Target, a tetratricopeptide repeat protein from Bacteroidales: METIRQLINDNKTDEALRLLNEYIKKNASDDEAFYLRGNVYRKMGDIRQALNNYLTAMELNPDSPAQTAYNAQIKILDFYNKDMFNH

Starting antibody Fv, numbered sequentially along each chain: VH: EVQLVESGGGLVQPGGSLRLSCAASGFDFDDYSMNWVRQAPGKGLEWVSYILFGGAKIYYADSVKGRFTISRDNAKNSLYLQMNSLRAEDTAVYYCARFIRLGLLFYTKDNRDYWGQGTLVTVSS VL: DIVMTQSPLSLPVTPGEPASISCRSSQSVQLGDGLSLLDWYLQKPGQSPQLLIYLASNRASGVPDRFSGSGSGTDFTLKISRVEAEDVGVYYCMQAFKSRTFGQGTRLEIK

In silico complex, binder last:
């Protein structure tokens, strides 16, 4: 986990994602791993995957910091969608 | 197509035991939390238990704690409820249900639940 | 445990008219300042229950747009803008914040 956090901080998102995927295969109930994977997807611009990973972290642990991250991302998405996409 | 089929219900005396099964098909069973919900005759719905995706965490209603055990066998796509020390108030139709999973909301357009048809458990002398 | 209280328990409605069902929780079912973990179900006569609304206000797949949900924290409302014959059944709210608890149910009937 410390190595993964360092990779995220260094913007090595592809390597962080690969390590997180391997970790989660063996540790499918670790809410922090899903929170970190949400952060990686957010940095990569994959907002749908970021939101799903934050929601998984909250399903595993209601006290996860993913709650705040999810809410912030949804507010940003609603703001830009309303302003940038006229449907 | 998603299907859930409960079995194992029947008549049992107070203090007895039953094991319910739910056979799942049409979806990746490992990815979903699974639930047992019961409904006594003429009454409302009562949630009984769930087991999170992957089997990591298990939760029970207070009314069944210590008497019921939920489990899953992901290799067999099956959900189970072992019911011990049965009481008259446990008489109900028992449903197996796949509730919506929040962590999959943005992967699919098909955001809905699925329920079986239920199996009747009667606890009576 | 979180107690879910529905009102009314019996709701006769004339077809084509609106209906409204209230659900109140004994404590907040909201994660922080965000999601309210409150779902609505319908059980039609002789059928298994089905999800109508999740996270207070989102319609499940296949649910007609005459159904809408609102509220946050402890007070929630399900509305049907124009009741149709197929809407007959028992409506339940359910919290998913701390384990799961259903309300008592509201029986909607055509009068």
């Amino acid at each position: 986990m410390e190595t993964i956090r360092q990779l995220i901080n260094d913007n090595k998102t592809d390597e962080a994602l690969r390590l997180l995927n391997e970790y989660i295969k063996k540790n499918a109930s670790d809410d922090e791993a899903f929170y970190l994977r949400g952060n990686v997807y957010r940095k990569m611009g994959d907002i749908r995957q970021a939101l799903n990973n934050y929601l998984t972290a909250m399903e595993l642990n209601p006290d996860s910091p993913a709650q705040t991250a999810y809410n912030a991302q949804i507010k940003i998405l609603d703001f830009y969608n309303k302003d940038m996409f006229n449907h | 197509e998603v299907q859930l089929v409960e079995s194992g219900g029947g008549l049992v005396q107070p203090g007895g035991s039953l094991r319910l099964s739910c056979a799942a098909s049409g979806f990746d069973f490992d990815d979903y939390s699974m639930n047992w919900v019961r409904q006594a005759p003429g009454k409302g719905l009562e949630w009984v238990s769930y087991i999170l995706f992957g089997g990591a965490k298990i939760y029970y209603a207070d009314s069944v704690k210590g008497r019921f055990t939920i489990s899953r066998d992901n290799a067999k796509n099956s959900l189970y409820l072992q019911m011990n020390s049965l009481r008259a108030e446990d008489t109900a139709v028992y449903y197996c249900a796949r509730f919506i999973r929040l962590g999959l909301l943005f992967y699919t357009k098909d955001n809905r639940d699925y329920w079986g048809q239920g199996t009747l458990v009667t606890v009576s002398s | 445990d979180i107690v879910m209280t529905q009102s009314p328990l019996s709701l006769p409605v004339t077809p084509g008219e609106p209906a409204s069902i209230s659900c109140r929780s004994s404590q907040s079912v909201q994660l922080g300042d965000g999601l309210s973990l409150l779902d609505w179900y319908l059980q039609k006569p002789g059928q298994s229950p089905q999800l109508l609304i999740y996270l207070a206000s989102n319609r499940a797949s296949g649910v007609p747009d005459r159904f809408s949900g609102s509220g946050s924290g402890t007070d929630f409302t399900l509305k049907i803008s124009r009741v149709e014959a197929e809407d007959v059944g028992v409506y339940y709210c359910m919290q998913a914040f701390k384990s799961r608890t259903f309300g008592q149910g509201t029986r909607l009937e055509i009068k």

The site is mostly helical, taking in target residues from Arg48 to Leu60 and from Gln67 to Lys75, plus a loop at Ala28 and Ser29. All structures and binding outcomes here are computed, not measured. Each step alters the parent, meaning the best design so far.

The first step puts isoleucine in place of heavy-chain Leu105, methionine in place of light-chain Leu31 and glycine in place of light-chain Leu35. Leu105 makes a backbone hydrogen bond to target Asn52, Leu31 rests on Met58, Pro62 and Gln67, and Leu35 on Tyr70. With these swaps introduced, predicted affinity falls sharply. No reliable pose emerges, and no single swap can be blamed.

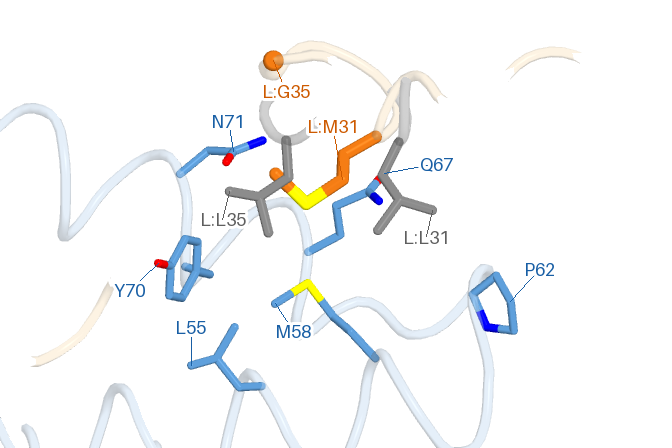
Light-chain Leu31 to methionine and Leu35 to glycine near target Met58, Gln67 and Tyr70, with old side chains gray, new ones orange and target residues blue. Only one of the repeated predictions is pictured each time, with dashes for its possible hydrogen bonds; the text counts only contacts that most of the models share.

Next is isoleucine in place of light-chain Asp33, which hydrogen-bonds to target Asn71. The variant's predicted engagement intensifies, and it becomes the parent. Ile33 bonds to Asn71 through its backbone and lies against Asn71, Ile74 and Lys75. A nonpolar side chain probably suits Ile74 and the hydrocarbon stem of Lys75 better than a carboxylate does.

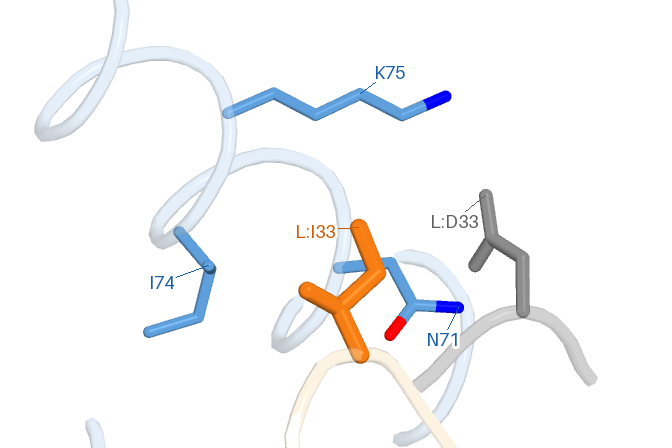
Light-chain Asp33 to isoleucine beside target Asn71, Ile74 and Lys75.

Glycine at heavy-chain 103 makes a backbone hydrogen bond to target Glu59, and light-chain Leu35 touches Leu55 and Tyr70. With glutamine in place of Gly103 and isoleucine in place of Leu35, modelled binding weakens. Ile35 keeps only Tyr70. Gln103 bonds to Thr56, while heavy-chain Arg101 loses its own Thr56 bond and its salt bridge to Glu59. That disrupted network may be the cost, though neither swap is isolated.

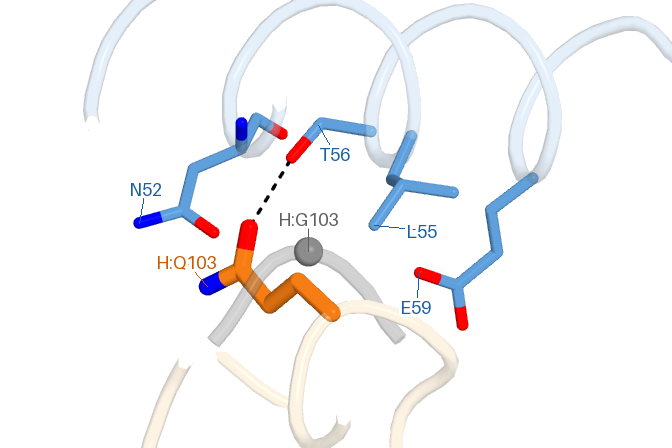
Heavy-chain Gly103 to glutamine near target Thr56 and Glu59.

The fourth step puts alanine in place of heavy-chain Gly54, asparagine in place of heavy-chain Arg101 and glycine in place of light-chain Leu31. The old residues contact target Ser29, the Thr56 and Glu59 pair, and the patch of Met58, Pro62 and Gln67, respectively. The predicted binding verdict is much worse. The model finds no dependable pose, plausibly because a salt bridge and a nonpolar contact are removed together.

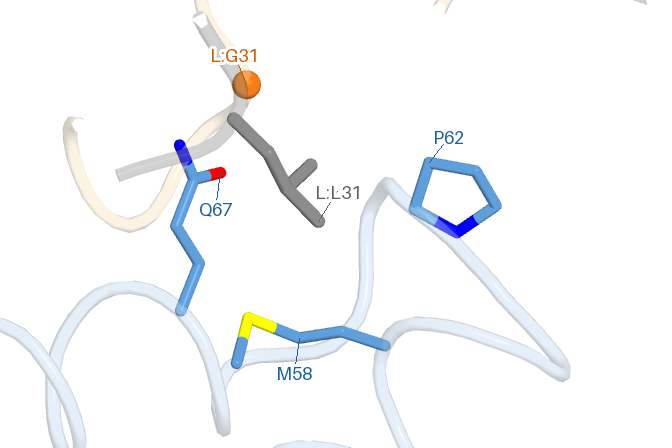
Light-chain Leu31 to glycine, overlaid on the parent's pose by target Met58, Pro62 and Gln67.

Then comes proline in place of heavy-chain Leu105, which in this parent only grazes target Asn52 and Leu55. The variant is predicted to underperform the parent. Pro105 makes no lasting contact, and heavy-chain Leu102 and Gly103 lose their backbone bonds to Glu59. Proline's rigid ring probably reshapes the CDR-H3 loop.

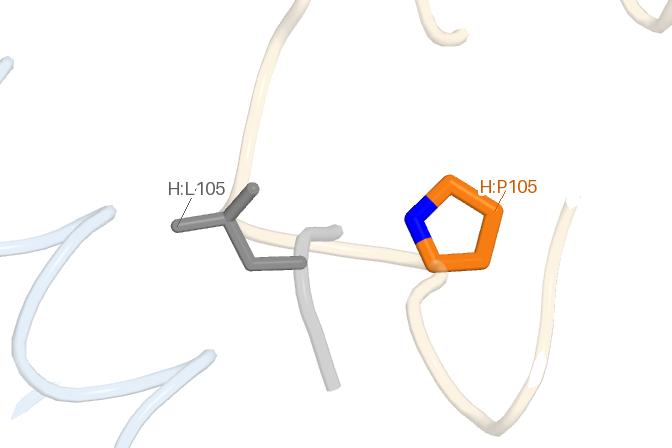
Heavy-chain Leu105 to proline, with no target residue close enough to draw.

Step six has leucine in place of heavy-chain Tyr107 and tyrosine in place of light-chain Leu31. Tyr107 bonds to target Gln49 and leans on Asn52, while Leu31 contacts Met58, Pro62 and Gln67. With both introduced, computed affinity holds about steady, and the parent stays. Each new residue keeps the same neighbours but gives up a hydrogen bond. Both positions seem tolerant, unless opposing effects cancel.

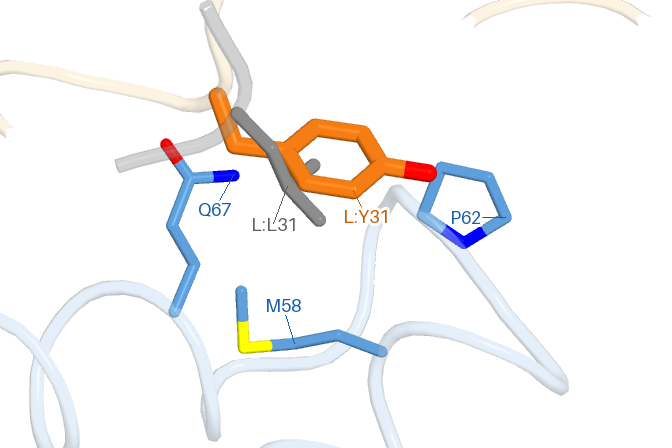
Light-chain Leu31 to tyrosine against target Met58, Pro62 and Gln67.

The following step puts asparagine in place of that same heavy-chain Tyr107. Engagement is expected to strengthen, and the swap is carried forward. Asn107 hydrogen-bonds to both target Gln49 and Asn52. An amide can donate and accept hydrogen bonds, which likely suits these two target amides.

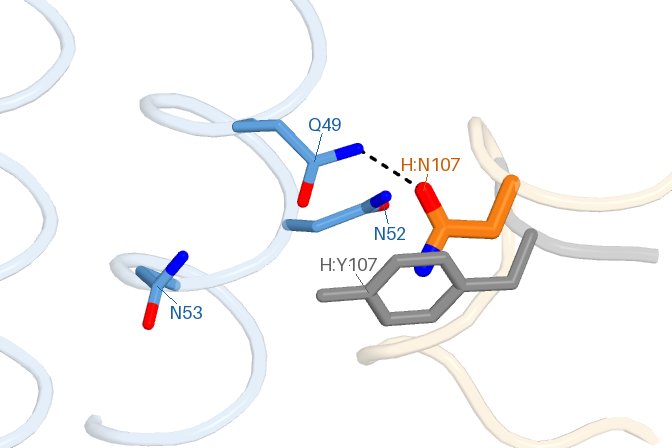
Heavy-chain Tyr107 to asparagine near target Gln49, Asn52 and Asn53.

In CDR-L1, light-chain Gly32 brushes target Gln67 and Asn71, and Gly34 has no consistent contact. With alanine in place of Gly32 and serine in place of Gly34, predicted binding improves, and both are kept. Ala32 settles against Tyr70, while Ser34 stays off the target. The added methyl may help, as may a less floppy loop; the two swaps cannot be separated.

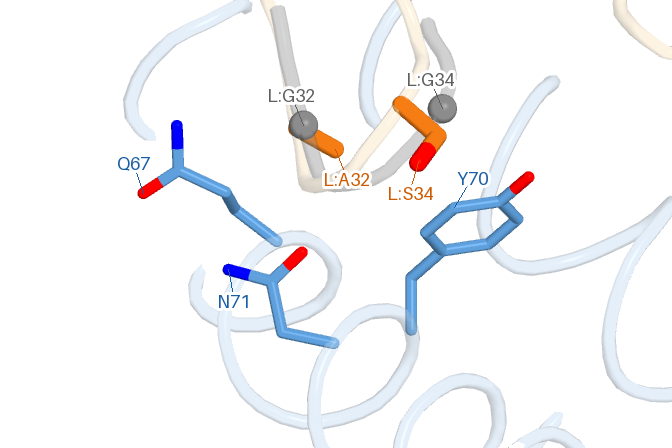
Light-chain Gly32 to alanine and Gly34 to serine near target Gln67, Tyr70 and Asn71.

Step nine tries phenylalanine in place of light-chain Leu35, which lies against target Tyr70. The computed verdict is far worse binding. Phe35 reaches Leu55 as well as Tyr70, but heavy-chain Leu105 loses its hold on Leu55. The ring may crowd the space where the two chains meet.

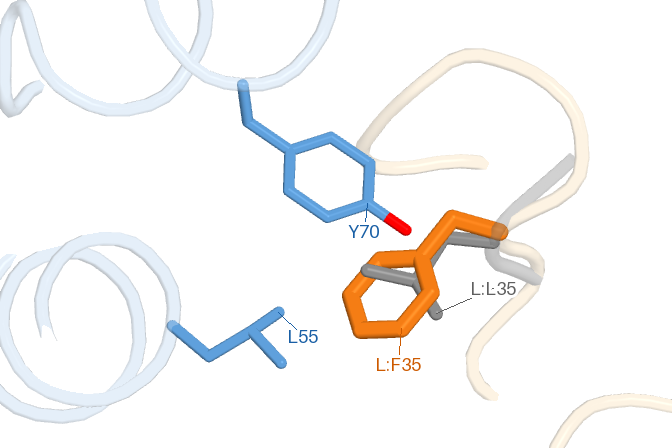
Light-chain Leu35 to phenylalanine beside target Leu55 and Tyr70.

Three heavy-chain swaps follow: asparagine in place of Leu102, histidine in place of Leu105 and leucine in place of Phe106. Leu102 contacts target Glu59, Leu105 touches Leu55, and Phe106 covers Leu51, Asn52, Leu55 and Phe85. The variant is predicted to fall far behind the parent. The pose shifts: Asn102 leaves the target, His105 moves to Asn52, Leu106 loses Leu51, and heavy-chain Arg101 lets go of Thr56 and Glu59. The combined loss of nonpolar surface probably unseats the loop.

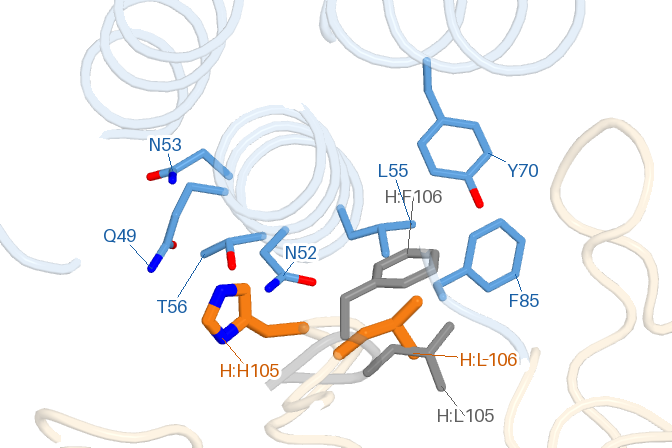
Heavy-chain Leu105 to histidine and Phe106 to leucine near target Asn52, Leu55 and Phe85.

Light-chain Ala32 sits on target Tyr70. With tyrosine introduced in place of Ala32, modelled affinity drops steeply. Tyr32 lies on Gln67 and Thr68 instead, and light-chain Leu31 and Ile33 lose their backbone bonds to Gln67 and Asn71. The spot by Tyr70 appears to fit only a small side chain.

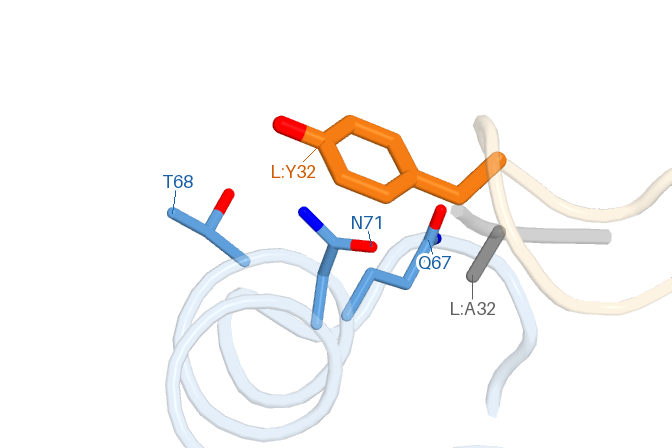
Light-chain Ala32 to tyrosine near target Gln67, Thr68 and Asn71.

Next is tryptophan in place of light-chain Ile33, which touches target Asn71, Ile74 and Lys75. Predicted engagement remains about level, so isoleucine stays. Trp33 makes the same contacts, backbone bond included, suggesting that this patch accepts extra nonpolar bulk without rewarding it.

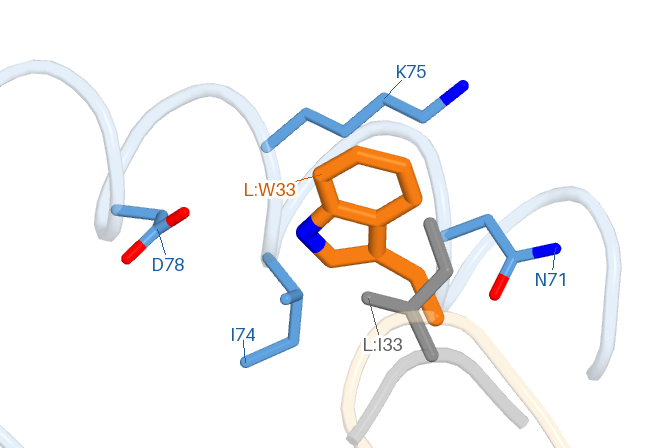
Light-chain Ile33 to tryptophan near target Asn71, Ile74, Lys75 and Asp78.

Step thirteen puts asparagine in place of Lys57, tyrosine in place of Phe106 and threonine in place of Asn107, all heavy-chain. Lys57 bonds to the backbone of target Leu60, Phe106 covers the patch around Leu51 and Leu55, and Asn107 bonds to Gln49 and Asn52. With these swaps, computed binding improves, giving a new parent. Tyr106 keeps both leucines, reaches Arg48 and hydrogen-bonds to Tyr70. Thr107 retains the Asn52 bond and touches Arg48, while Asn57 only skims Ser29 and Leu60. The tyrosine hydroxyl is a plausible contributor, but the credit belongs to the set.

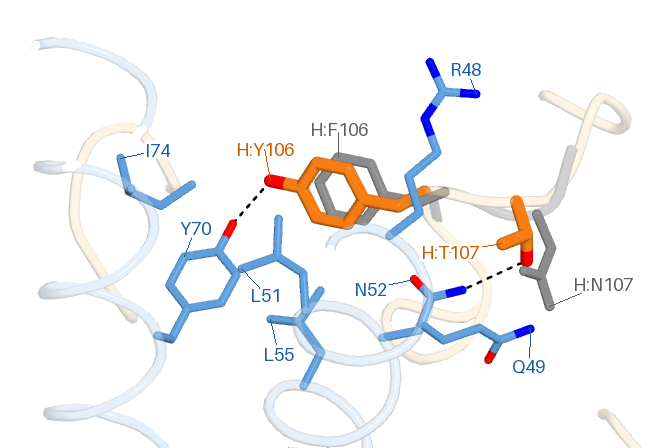
Heavy-chain Phe106 to tyrosine and Asn107 to threonine near target Arg48, Asn52, Leu55 and Tyr70.

Another step puts proline in place of heavy-chain Gly103, whose backbone bonds to target Glu59. The modelled verdict is a large loss of binding. Pro103 contacts Asn52 and Thr56 instead, and heavy-chain Arg101 and Leu105 lose their bonds to Thr56 and Asn52. As with glutamine, a side chain here seems to intrude on Arg101 at Thr56, and proline also lacks a backbone NH.

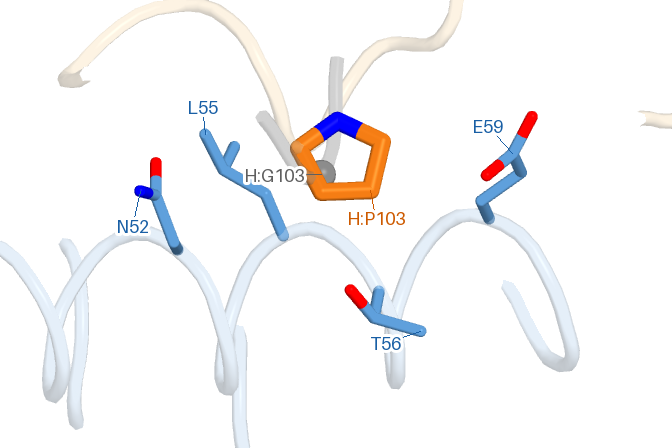
Heavy-chain Gly103 to proline near target Asn52, Thr56 and Glu59.

Then comes arginine in place of heavy-chain Leu102, which rests on target Glu59. The variant is expected to bind less well than the parent. Arg102 forms no salt bridge and hardly meets the target, while heavy-chain Arg101 and Gly103 both lose Glu59. Leucine may hold the loop in position better than a second positive charge does.

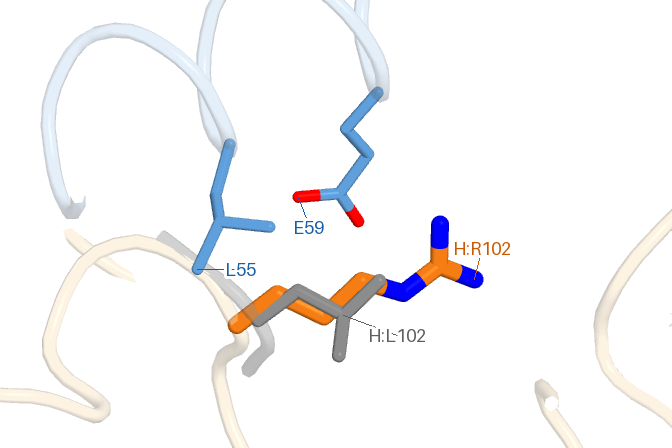
Heavy-chain Leu102 to arginine near target Leu55 and Glu59.

Heavy-chain Tyr106 spans target Arg48, Leu51, Leu55 and Tyr70. With lysine introduced in place of Tyr106, predicted affinity falls. Lys106 keeps Arg48, Leu51 and the backbone bond to Asn52, but loses Leu55 and Tyr70. A flexible, charged chain likely covers this largely nonpolar patch less well than a ring.

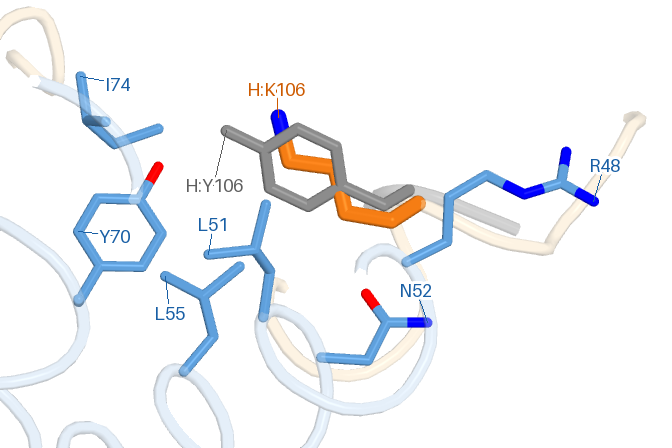
Heavy-chain Tyr106 to lysine near target Arg48, Leu51, Leu55 and Tyr70.

The best design is the one from step thirteen, predicted to bind far better than the start and modelled with a confident interface. It carries heavy-chain Asn57, Tyr106 and Thr107, and light-chain Ala32, Ile33 and Ser34.

Final sequence: VH: EVQLVESGGGLVQPGGSLRLSCAASGFDFDDYSMNWVRQAPGKGLEWVSYILFGGANIYYADSVKGRFTISRDNAKNSLYLQMNSLRAEDTAVYYCARFIRLGLLYTTKDNRDYWGQGTLVTVSS VL: DIVMTQSPLSLPVTPGEPASISCRSSQSVQLAISLSLLDWYLQKPGQSPQLLIYLASNRASGVPDRFSGSGSGTDFTLKISRVEAEDVGVYYCMQAFKSRTFGQGTRLEIK

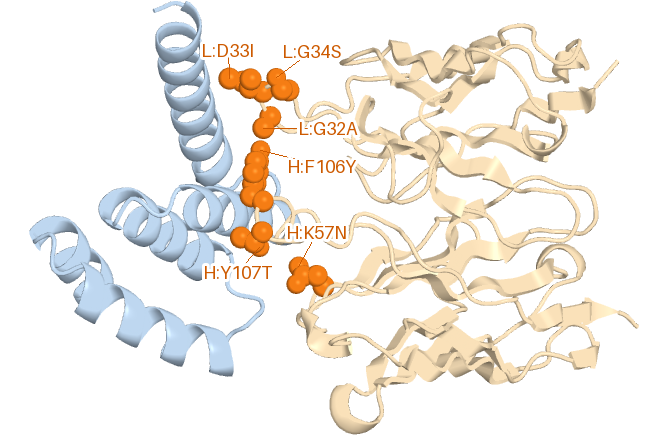
The final complex, target pale blue and binder pale orange, with side chains that differ from the start as orange spheres.

Against this target, the predictions favor a heavy-chain loop that holds Thr56 and Glu59 with arginine at 101, backed by leucine at 102 and glycine at 103. They favor leucine at heavy-chain 105 and an aromatic ring at 106 over target Leu55, and a small polar residue at 107 bonding to Asn52. On the light chain, they favor a sizeable side chain at 31 on target Met58, a small one at 32 and leucine at 35 against Tyr70, and a nonpolar one at 33 by Ile74 and Lys75. They disfavor proline at heavy-chain 103 or 105, positive charge at heavy-chain 102 or 106, and aromatic bulk at light-chain 32 or 35.